The target is a DUF4433 domain-containing protein from Megamimivirinae.

Target sequence: MFYFTHATTIDNFKKIISSKYIYAPYYAPFKVQGLSYIADSKFIFTNIFVDGLKLREDEKAGIGKITFIIDPLILKYKVCYVNPYGWYGYIYDKTIIMNNNIELVLDLVKQNYRYPLVTSNEALFRKSISTKFIIGIICEPELEESVRELLNEYGYEHVKIFNKFPILLS

Starting minibinder: MSPIVRLMIKLYRKKMKKLPKKERKKVRKKSKKYMKRLKKYLKKKGISLSDAKAGGPGLMDLIEVLKNMILDAFYAVIEYEQD

Here is the predicted structure of the unmutated complex.
């Protein structure tokens, strides 16, 4: 069992749920809050979380950030390019198309959680991700009420709120 | 120069060589834009690009830029081969 996560800002969260898409900055109909030097990236950066793996300390969003949990069903509709070694993968030229290599990718991610730099694997989607694939949100407890209110306002009552990366055992 | 930066630049060049001259020029133009923005960003923080390249302050920002440059080159190859 695995899922994708996309960490973002509160400002981006509001724009995502109202527009019904997570956009790569290049394609967004609004200004995506982020690093100025990559403001026109064509990619949405996600991480792969595999159930039962220890989270790295540097993978938590930090206070006040919103993290989307994305249903792996998305792989039926969108190509995902994975670097299971994180930024080290650019040294080893190890980018993998996950859609045809799911077992290999998950095995590599599991093997590499022991190394801090590798546990920040990168799973890349181009252009946009429909919010129909969002199945949960991770945020700090202080944000739960306001996040729930916004989700309900925009018709996302089914989206669950977590305070830490959940283990999905189904 | 940090070994990580040197290796990432080498990979970037490897991906760029797979592109026809016209497509390579398009990707290189965007790569220069990333680097120019990074240099401005680091300067505001009192960090030189050369310090970042050597593995000092700003290294992680430089790695992020190099990553996006490599990705642009990689996906340009994919898009060209589909045409």
């Amino acid at each position: 069992m695995f899922y994708f996560t996309h960490a973002t800002t509160i400002d981006n969260f509001k724009k995502i749920i109202s527009s019904k898409y997570i956009y790569a900055p290049y394609y967004a109909p609004f200004k995506v809050q982020g690093l100025s030097y990559i403001a026109d990236s064509k990619f949405i950066f996600t991480n792969i979380f595999v159930d039962g793996l220890k989270l790295r300390e540097d993978e938590k969003a930090g206070i006040g950030k919103i993290t989307f949990i994305i249903d792996p069903l998305i792989l039926k509709y969108k190509v995902c390019y994975v670097n299971p070694y994180g930024w080290y993968g650019y040294i080893y030229d190890k980018t993998i198309i996950m859609n045809n290599n799911i077992e290999l990718v998950l095995d590599l991610v599991k093997q590499n959680y022991r190394y801090p730099l590798v546990t920040s694997n990168e799973a890349l989607f181009r252009k946009s991700i429909s919010t129909k694939f969002i199945i949960g949100i991770i945020c700090e407890p202080e944000l739960e009420e306001s996040v729930r209110e916004l989700l309900n306002e925009y018709g996302y009552e089914h989206v669950k709120i977590f305070n830490k990366f959940p283990i999905l055992l189904s | 120069m940090s070994p990580i930066v040197r290796l990432m630049i080498k990979l970037y060049r490897k991906k760029m060589k797979k592109l026809p001259k016209k497509e390579r020029k398009k990707v290189r133009k965007k790569s220069k834009k990333y680097m120019k923005r990074l240099k401005k960003y680091l300067k505001k923080k009192g960090i030189s690009l050369s310090d970042a390249k050597a593995g000092g302050p700003g290294l992680m920002d430089l790695i992020e830029v190099l990553k996006n440059m490599i990705l642009d080159a990689f996906y340009a190859v994919i898009e060209y081969e589909q045409d």

All structures here are computer models, and the effects on binding are predicted from them rather than measured.

The first variant is Arg37His + Lys67Leu + Asn68Gly. In the starting binder, Arg37 forms a salt bridge with the target's Asp40, Lys67 forms another with target Glu122, and Asn68 hydrogen-bonds to target Ser41. The combination is predicted to destabilize the complex. No reliable binding arrangement emerges, so the loss of those polar interactions is only a plausible explanation. The starting design remains the current lead.

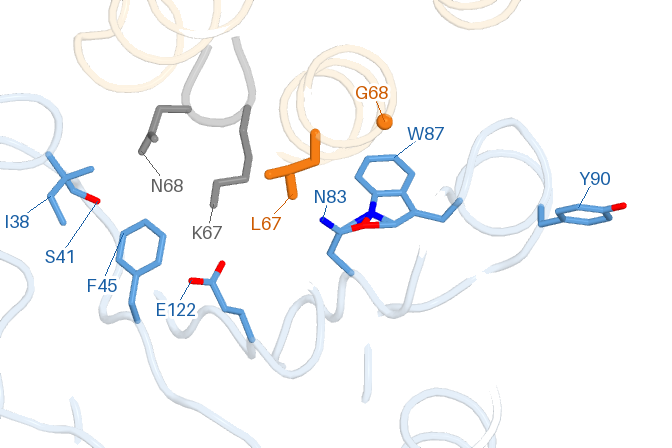
Lys67Leu and Asn68Gly near target Ser41, Tyr90 and Glu122, with old side chains in gray, new ones in orange and target residues in blue. Each close-up shows one of several predicted models, with close polar atoms joined by dashes; the discussion ignores those that don't recur across predictions.

Next comes Ile4Tyr + Arg37Tyr. Binder Ile4, on helix 1, rests against the target's Trp87 and Ile91, while Arg37, on helix 2, lies along target Tyr37 and pairs with Asp40. These mutations are expected to hurt. Their contacts are uncertain, but tyrosine cannot supply arginine's positive charge, and its ring may fit poorly at position 4.

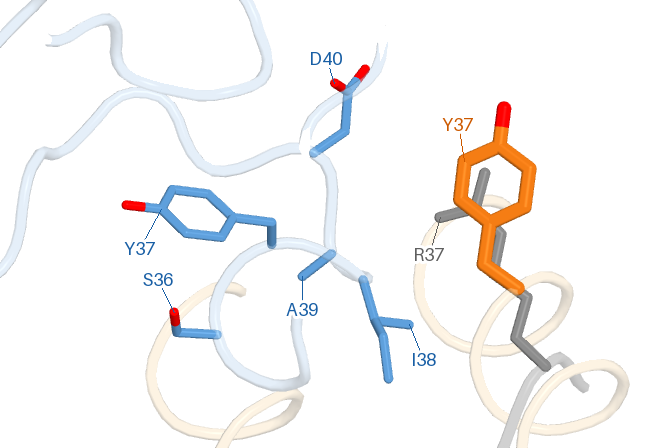
The binder's Arg37Tyr beside the target loop from Ser36 to Asp40.

Ile4Lys + Leu71Phe changes two hydrophobic positions. Ile4 touches target Trp87 and Ile91, and Leu71, on helix 4, nestles among the target's Phe43, Phe45, Tyr90 and Leu124. The modelled interface deteriorates, with no dependable placement for the binder. Phenylalanine could crowd a site already lined with rings, or lysine's charge could be unwelcome on a greasy patch.

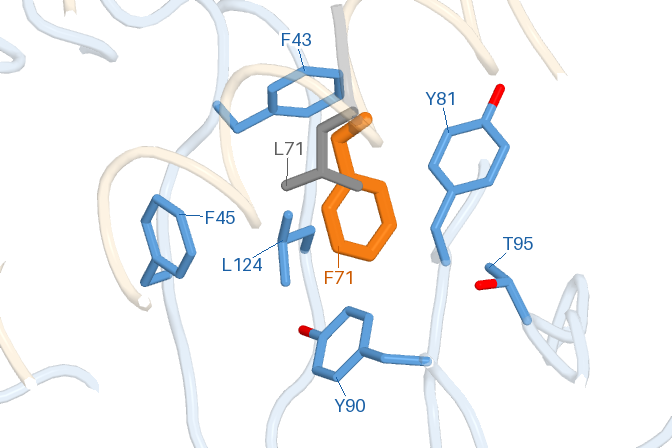
Leu71Phe among target Phe43, Phe45, Tyr90 and Leu124.

In Lys67Arg + Asn68Ala, the mutations are neighbors on helix 4. Lys67 runs past the target's Phe45 and Tyr90 to reach Glu122, and Asn68 meets target Ile38 and Ser41. This variant is expected to be a weaker binder, and its geometry is unresolved. Arginine keeps the charge, so its broader tip or the hydrogen bond that alanine cannot make may be responsible.

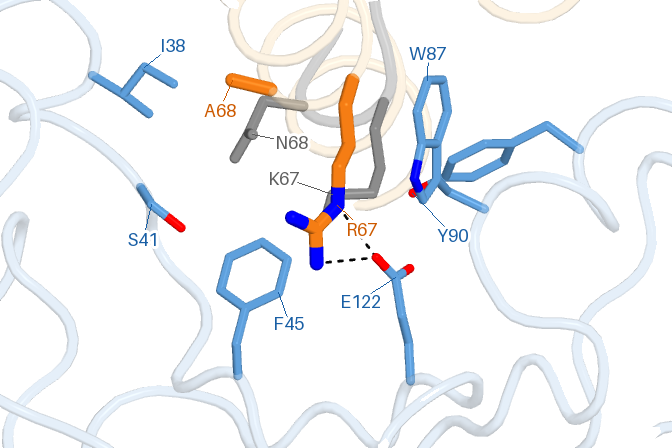
Lys67Arg and Asn68Ala with target Ile38, Ser41, Phe45 and Glu122.

Lys15Arg + Phe74Ser alters a lysine paired with target Asp93 and a ring lying against target Tyr81 and Thr95. The pair is predicted to be harmless but offers no clear gain, so it is not kept. Arg15 preserves the salt bridge and Ser74 only grazes Tyr81, while binder Leu71 trades target Phe45 for Tyr81. A large ring at position 74 appears dispensable here.

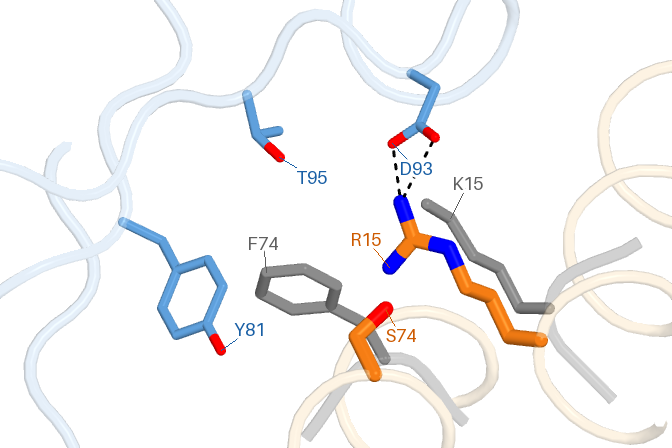
Lys15Arg and Phe74Ser near target Tyr81, Asp93 and Thr95.

Asp61Tyr + Val65Leu + Lys67Leu falls entirely within helix 4. Asp61 and Val65 both touch the target's Tyr37, with Asp61 adding a hydrogen bond, and Lys67 pairs with target Glu122. The set is predicted to be harmful. The model cannot place it convincingly, though losing the salt bridge and adding bulk around Tyr37 are both possible costs.

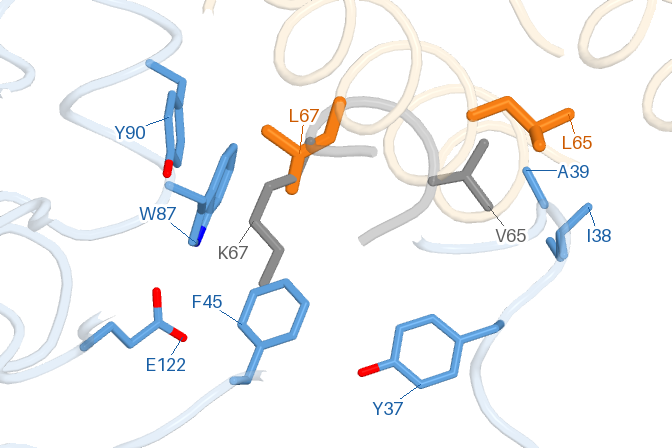
Lys67Leu and Val65Leu with target Tyr37, Phe45, Tyr90 and Glu122.

Arg37Trp + Lys67Arg replaces the binder's partners for target Asp40 and Glu122, respectively. The modelled interface deteriorates, leaving no trustworthy contacts to inspect. Tryptophan cannot form a salt bridge, and arginine may fit less well than lysine beside the target's aromatic rings. Either could account for the result.

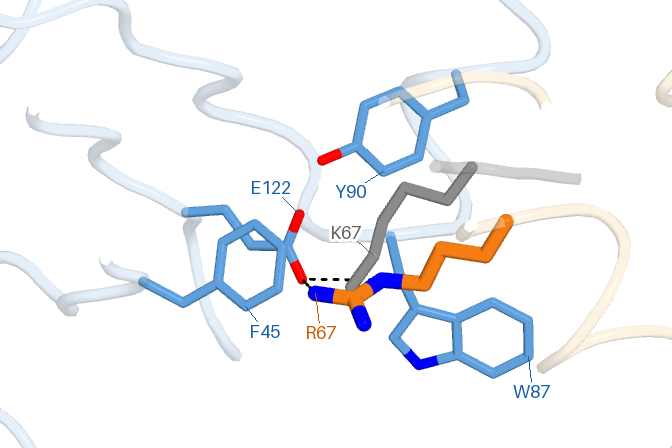
Lys67Arg amid target Phe45, Trp87, Tyr90 and Glu122.

The next variant is Lys30Asp + Ile63Leu. Lys30, on helix 2, hydrogen-bonds to the backbone of target Asp40 and sits near the similarly charged Lys42, while Ile63, on helix 4, touches target Trp87. Together the mutations are expected to help, and this becomes the current lead.

Asp30 now forms a salt bridge with Lys42, and Leu63 stays against Trp87, which binder Met8 and Lys67 also reach. Binder Tyr34 and Glu64 lose touch with target Ile38. Turning repulsion into attraction is a likely benefit, although the packing around Trp87 may contribute too.

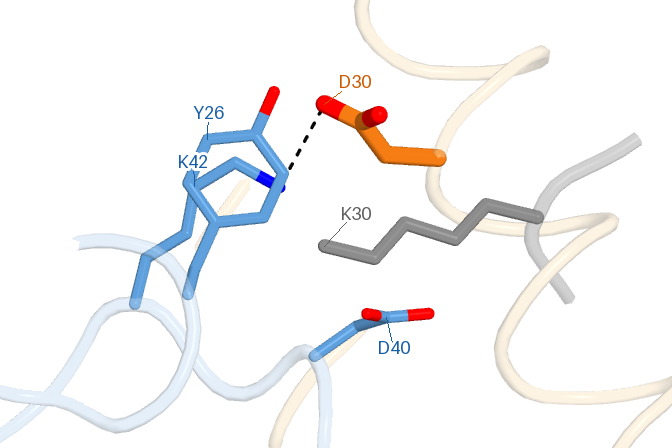
Lys30Asp near target Tyr26, Asp40 and Lys42.

Built on that lead, Leu11Asn + Glu64Phe + Phe74Tyr spans helices 1 and 4. Leu11 touches target Tyr90 and Asp93, Glu64 lies against target Tyr37, and Phe74 meets target Tyr81 and Thr95. The modelled interface improves, and all three mutations are carried forward.

Asn11 hydrogen-bonds to the backbone of Tyr90, Phe64 settles against target Trp87, and Tyr74 keeps the contact with Thr95. Binder Leu7 and Met8 also gain contact with target Tyr92 and Ile91, respectively. The new hydrogen bond may matter, as may removing an acid that started out near the target's Glu122, but the contributions cannot be separated.

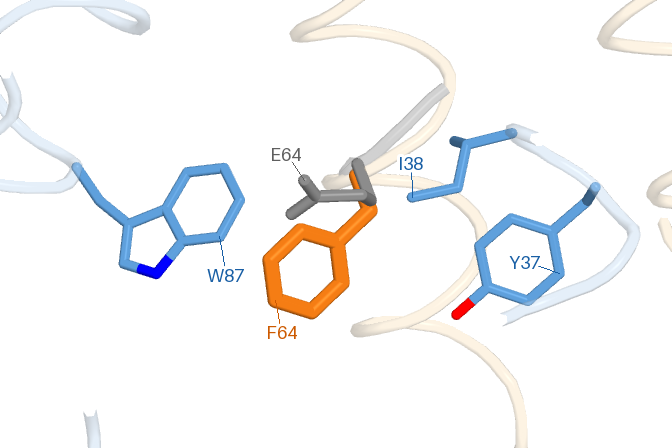
Glu64Phe with target Tyr37, Ile38 and Trp87.

Ile4Leu + Leu7Val + Lys67Val follows. In the current lead, Ile4 and Leu7 touch target Ile91, with Leu7 also reaching Tyr92, and Lys67 passes target Phe45, Trp87 and Tyr90 on its way to Glu122. This variant is expected to be a much weaker binder. No credible bound structure is available, but valine has neither the reach nor the charge to stand in for lysine, which makes it the main suspect.

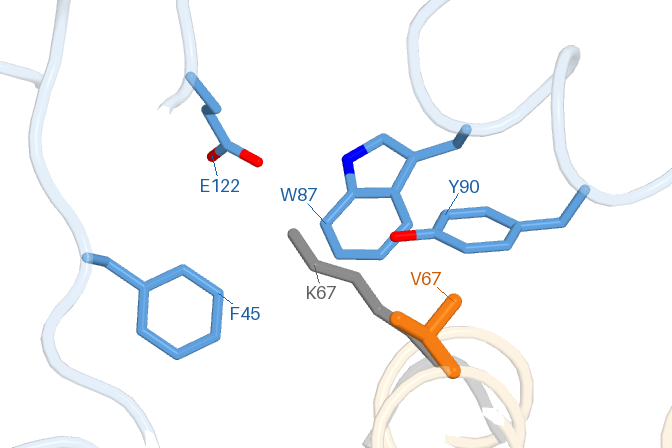
Lys67Val beside target Phe45, Trp87, Tyr90 and Glu122.

In Leu7Val + Met8Trp + Tyr74Ser, the first two positions face a target helix, where Leu7 covers Ile91 and Tyr92 and Met8 spans Trp87, Tyr90 and Ile91. Binder Tyr74 touches target Thr95. The mutations are predicted to destabilize the complex. Val7 retains only Ile91, Trp8 retains only Trp87, Ser74 has no lasting partner, and binder Ile4 slips off Ile91. Leucine's reach and methionine's flexibility probably suit this surface better.

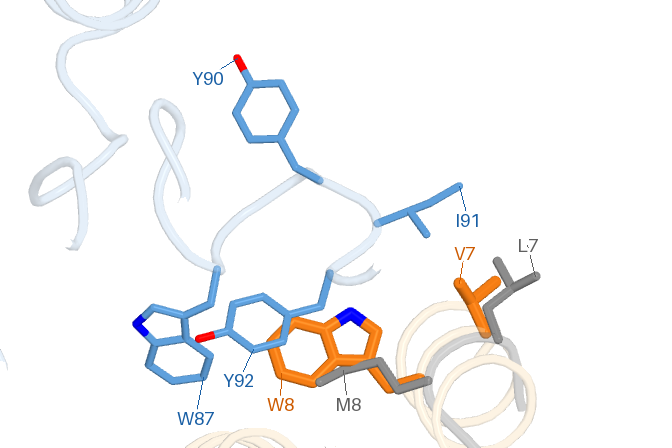
Met8Trp and Leu7Val facing target Trp87, Tyr90, Ile91 and Tyr92.

Phe64Leu + Lys67Ile changes two binder residues that touch target Trp87, the lysine also pairing with Glu122. The modelled interface deteriorates sharply, and where the new side chains would sit is unclear. A hydrophobic residue at position 67 would deprive Glu122 of its charged partner, though an effect from position 64 cannot be excluded.

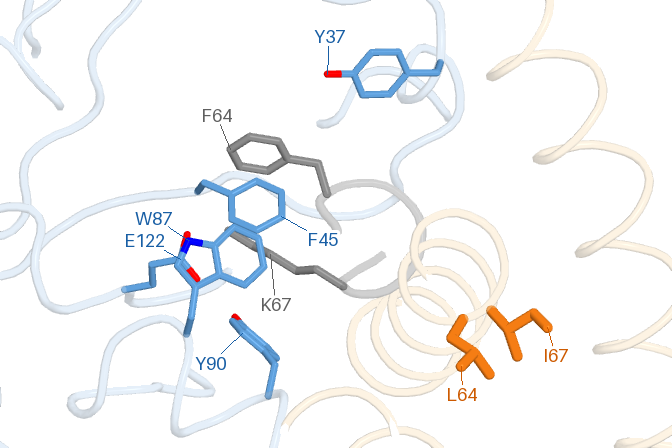
Lys67Ile and Phe64Leu, laid onto the earlier design's pose, near target Tyr37, Trp87 and Glu122.

Asn11Leu + Arg37Ile restores the starting residue at position 11 and alters helix 2. Asn11 bonds to the backbone of target Tyr90, while binder Arg37 engages target Tyr37 and Asp40. The pair is expected to hurt. Leu11 touches target Tyr90 and Asp93 without the hydrogen bond, Ile37 merely brushes the target loop, and binder Leu7 and Met8 lose some packing. Hydrophobic contact seems a poor substitute for these polar links.

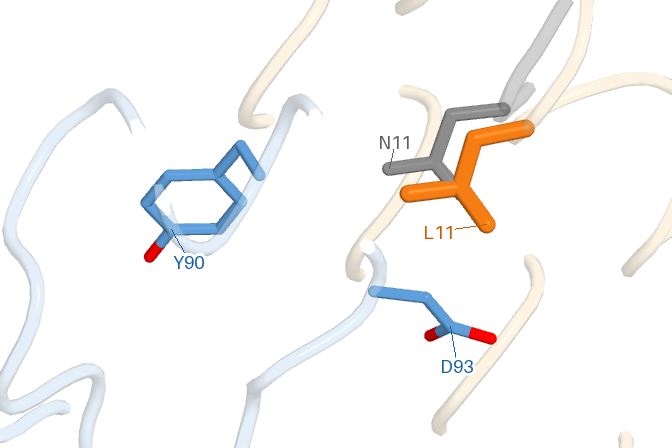
Asn11Leu next to target Tyr90 and Asp93.

Asn11Arg + Tyr34Arg + Tyr74Lys adds positive charge at three sites. Asn11 and Tyr34 hydrogen-bond to the target backbone at Tyr90 and Asp40, respectively, and Tyr74 rests on target Thr95. Predicted binding is essentially unchanged, so the current lead stays.

Arg11 bonds to the backbone of target Ile91, and Arg34 to that of target Ala39 and Asp40. Lys74 forms a salt bridge with target Asp93 and a hydrogen bond with Thr95. Meanwhile, binder Leu7, Met8 and Leu38 each give up some packing, which may offset the polar gains, as may the cost of pulling charged groups out of water.

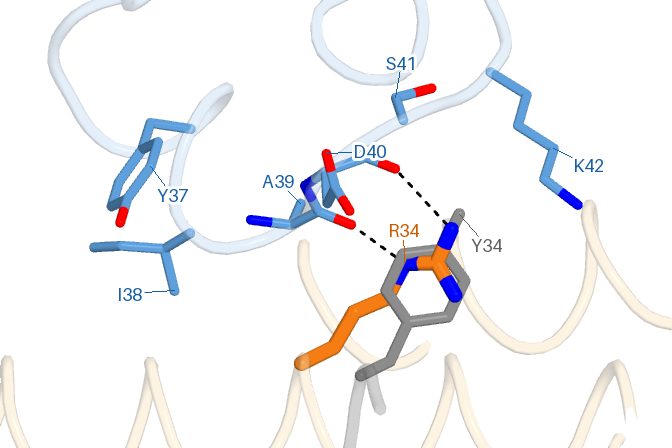
Tyr34Arg along the target loop from Tyr37 to Lys42.

Lys67Gly + Asn68Glu + Leu71Ala returns to helix 4. Lys67 pairs with target Glu122, Asn68 bonds to target Ser41, and Leu71 sits among target Phe43, Phe45, Tyr90 and Leu124. The combination is predicted to be very harmful. Gly67 hardly reaches Tyr90 and Ala71 keeps only Phe43, although Glu68 still bonds to Ser41 and binder Asp72 gains a salt bridge with target Arg126. The likeliest cause is the loss of hydrophobic packing together with the link to Glu122, and glycine may also loosen the helix.

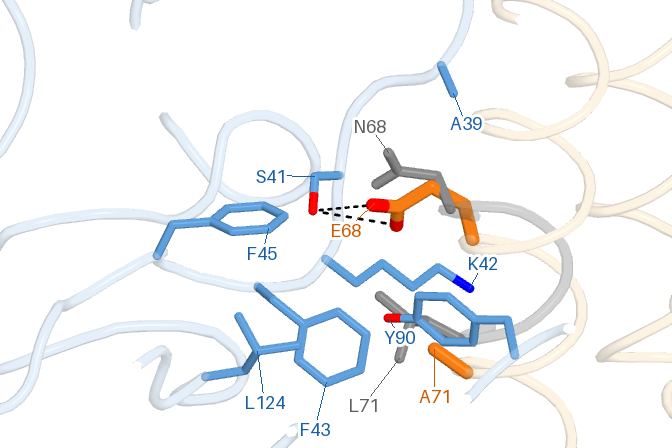
Asn68Glu and Leu71Ala with target Ser41, Phe43, Phe45, Tyr90 and Leu124.

Ile4Pro + Phe64Val replaces an isoleucine touching target Ile91 and a ring resting on target Trp87. These mutations are predicted to stabilize the complex, and both are kept. Pro4 maintains the contact with Ile91, while Val64 touches both target Tyr37 and Trp87. A compact side chain may fit better between those rings, and proline is often tolerated near the start of a helix, but neither mutation is tested alone.

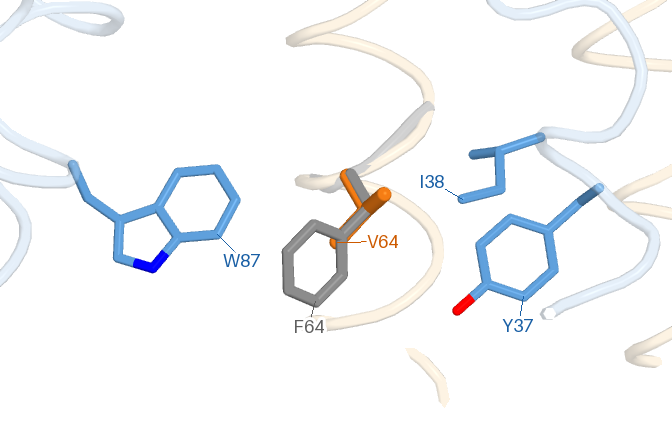
Phe64Val with target Tyr37, Ile38 and Trp87.

That variant is the best of the series and is expected to be a much stronger binder than the starting design. Relative to the start, it carries Ile4Pro + Leu11Asn + Lys30Asp + Ile63Leu + Glu64Val + Phe74Tyr.

Final sequence: MSPPVRLMIKNYRKKMKKLPKKERKKVRKDSKKYMKRLKKYLKKKGISLSDAKAGGPGLMDLLVVLKNMILDAYYAVIEYEQD

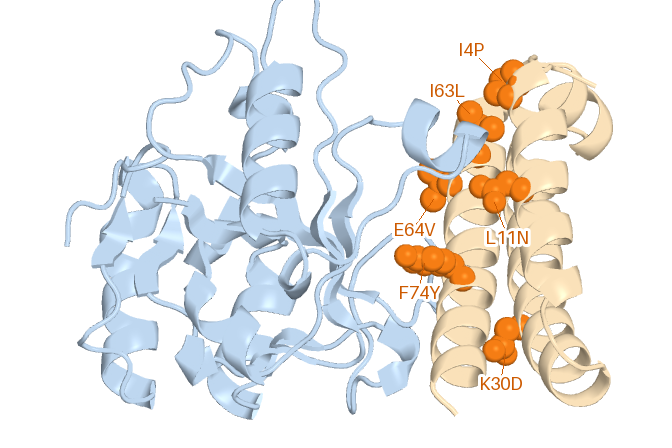
The whole final complex, with the target in pale blue, the binder in pale orange and the side chains that differ from the start as orange spheres.

Against this target, the predictions favor a binder anchored by helix 4. Lys67 crosses an aromatic patch to reach target Glu122, Leu71 fills the site by target Phe43 and Phe45, and Asn68 hydrogen-bonds to target Ser41. Every variant that replaces one of these fares worse, though always with other mutations present. Nearby, aliphatic side chains at binder positions 63 and 64 appear to suit target Trp87.

On helix 1, the models favor Leu7 and a flexible Met8 against the target helix around Ile91, with a side chain at position 11 that can hydrogen-bond to its backbone. On helix 2, they favor complementary charges: an acid at position 30 for target Lys42 and arginine at position 37 for target Asp40. Position 74 seems more forgiving. The changes to avoid are trading the salt bridges at positions 37 and 67 for hydrophobic residues, assuming arginine can replace Lys67, and making Leu71 bulkier or much smaller.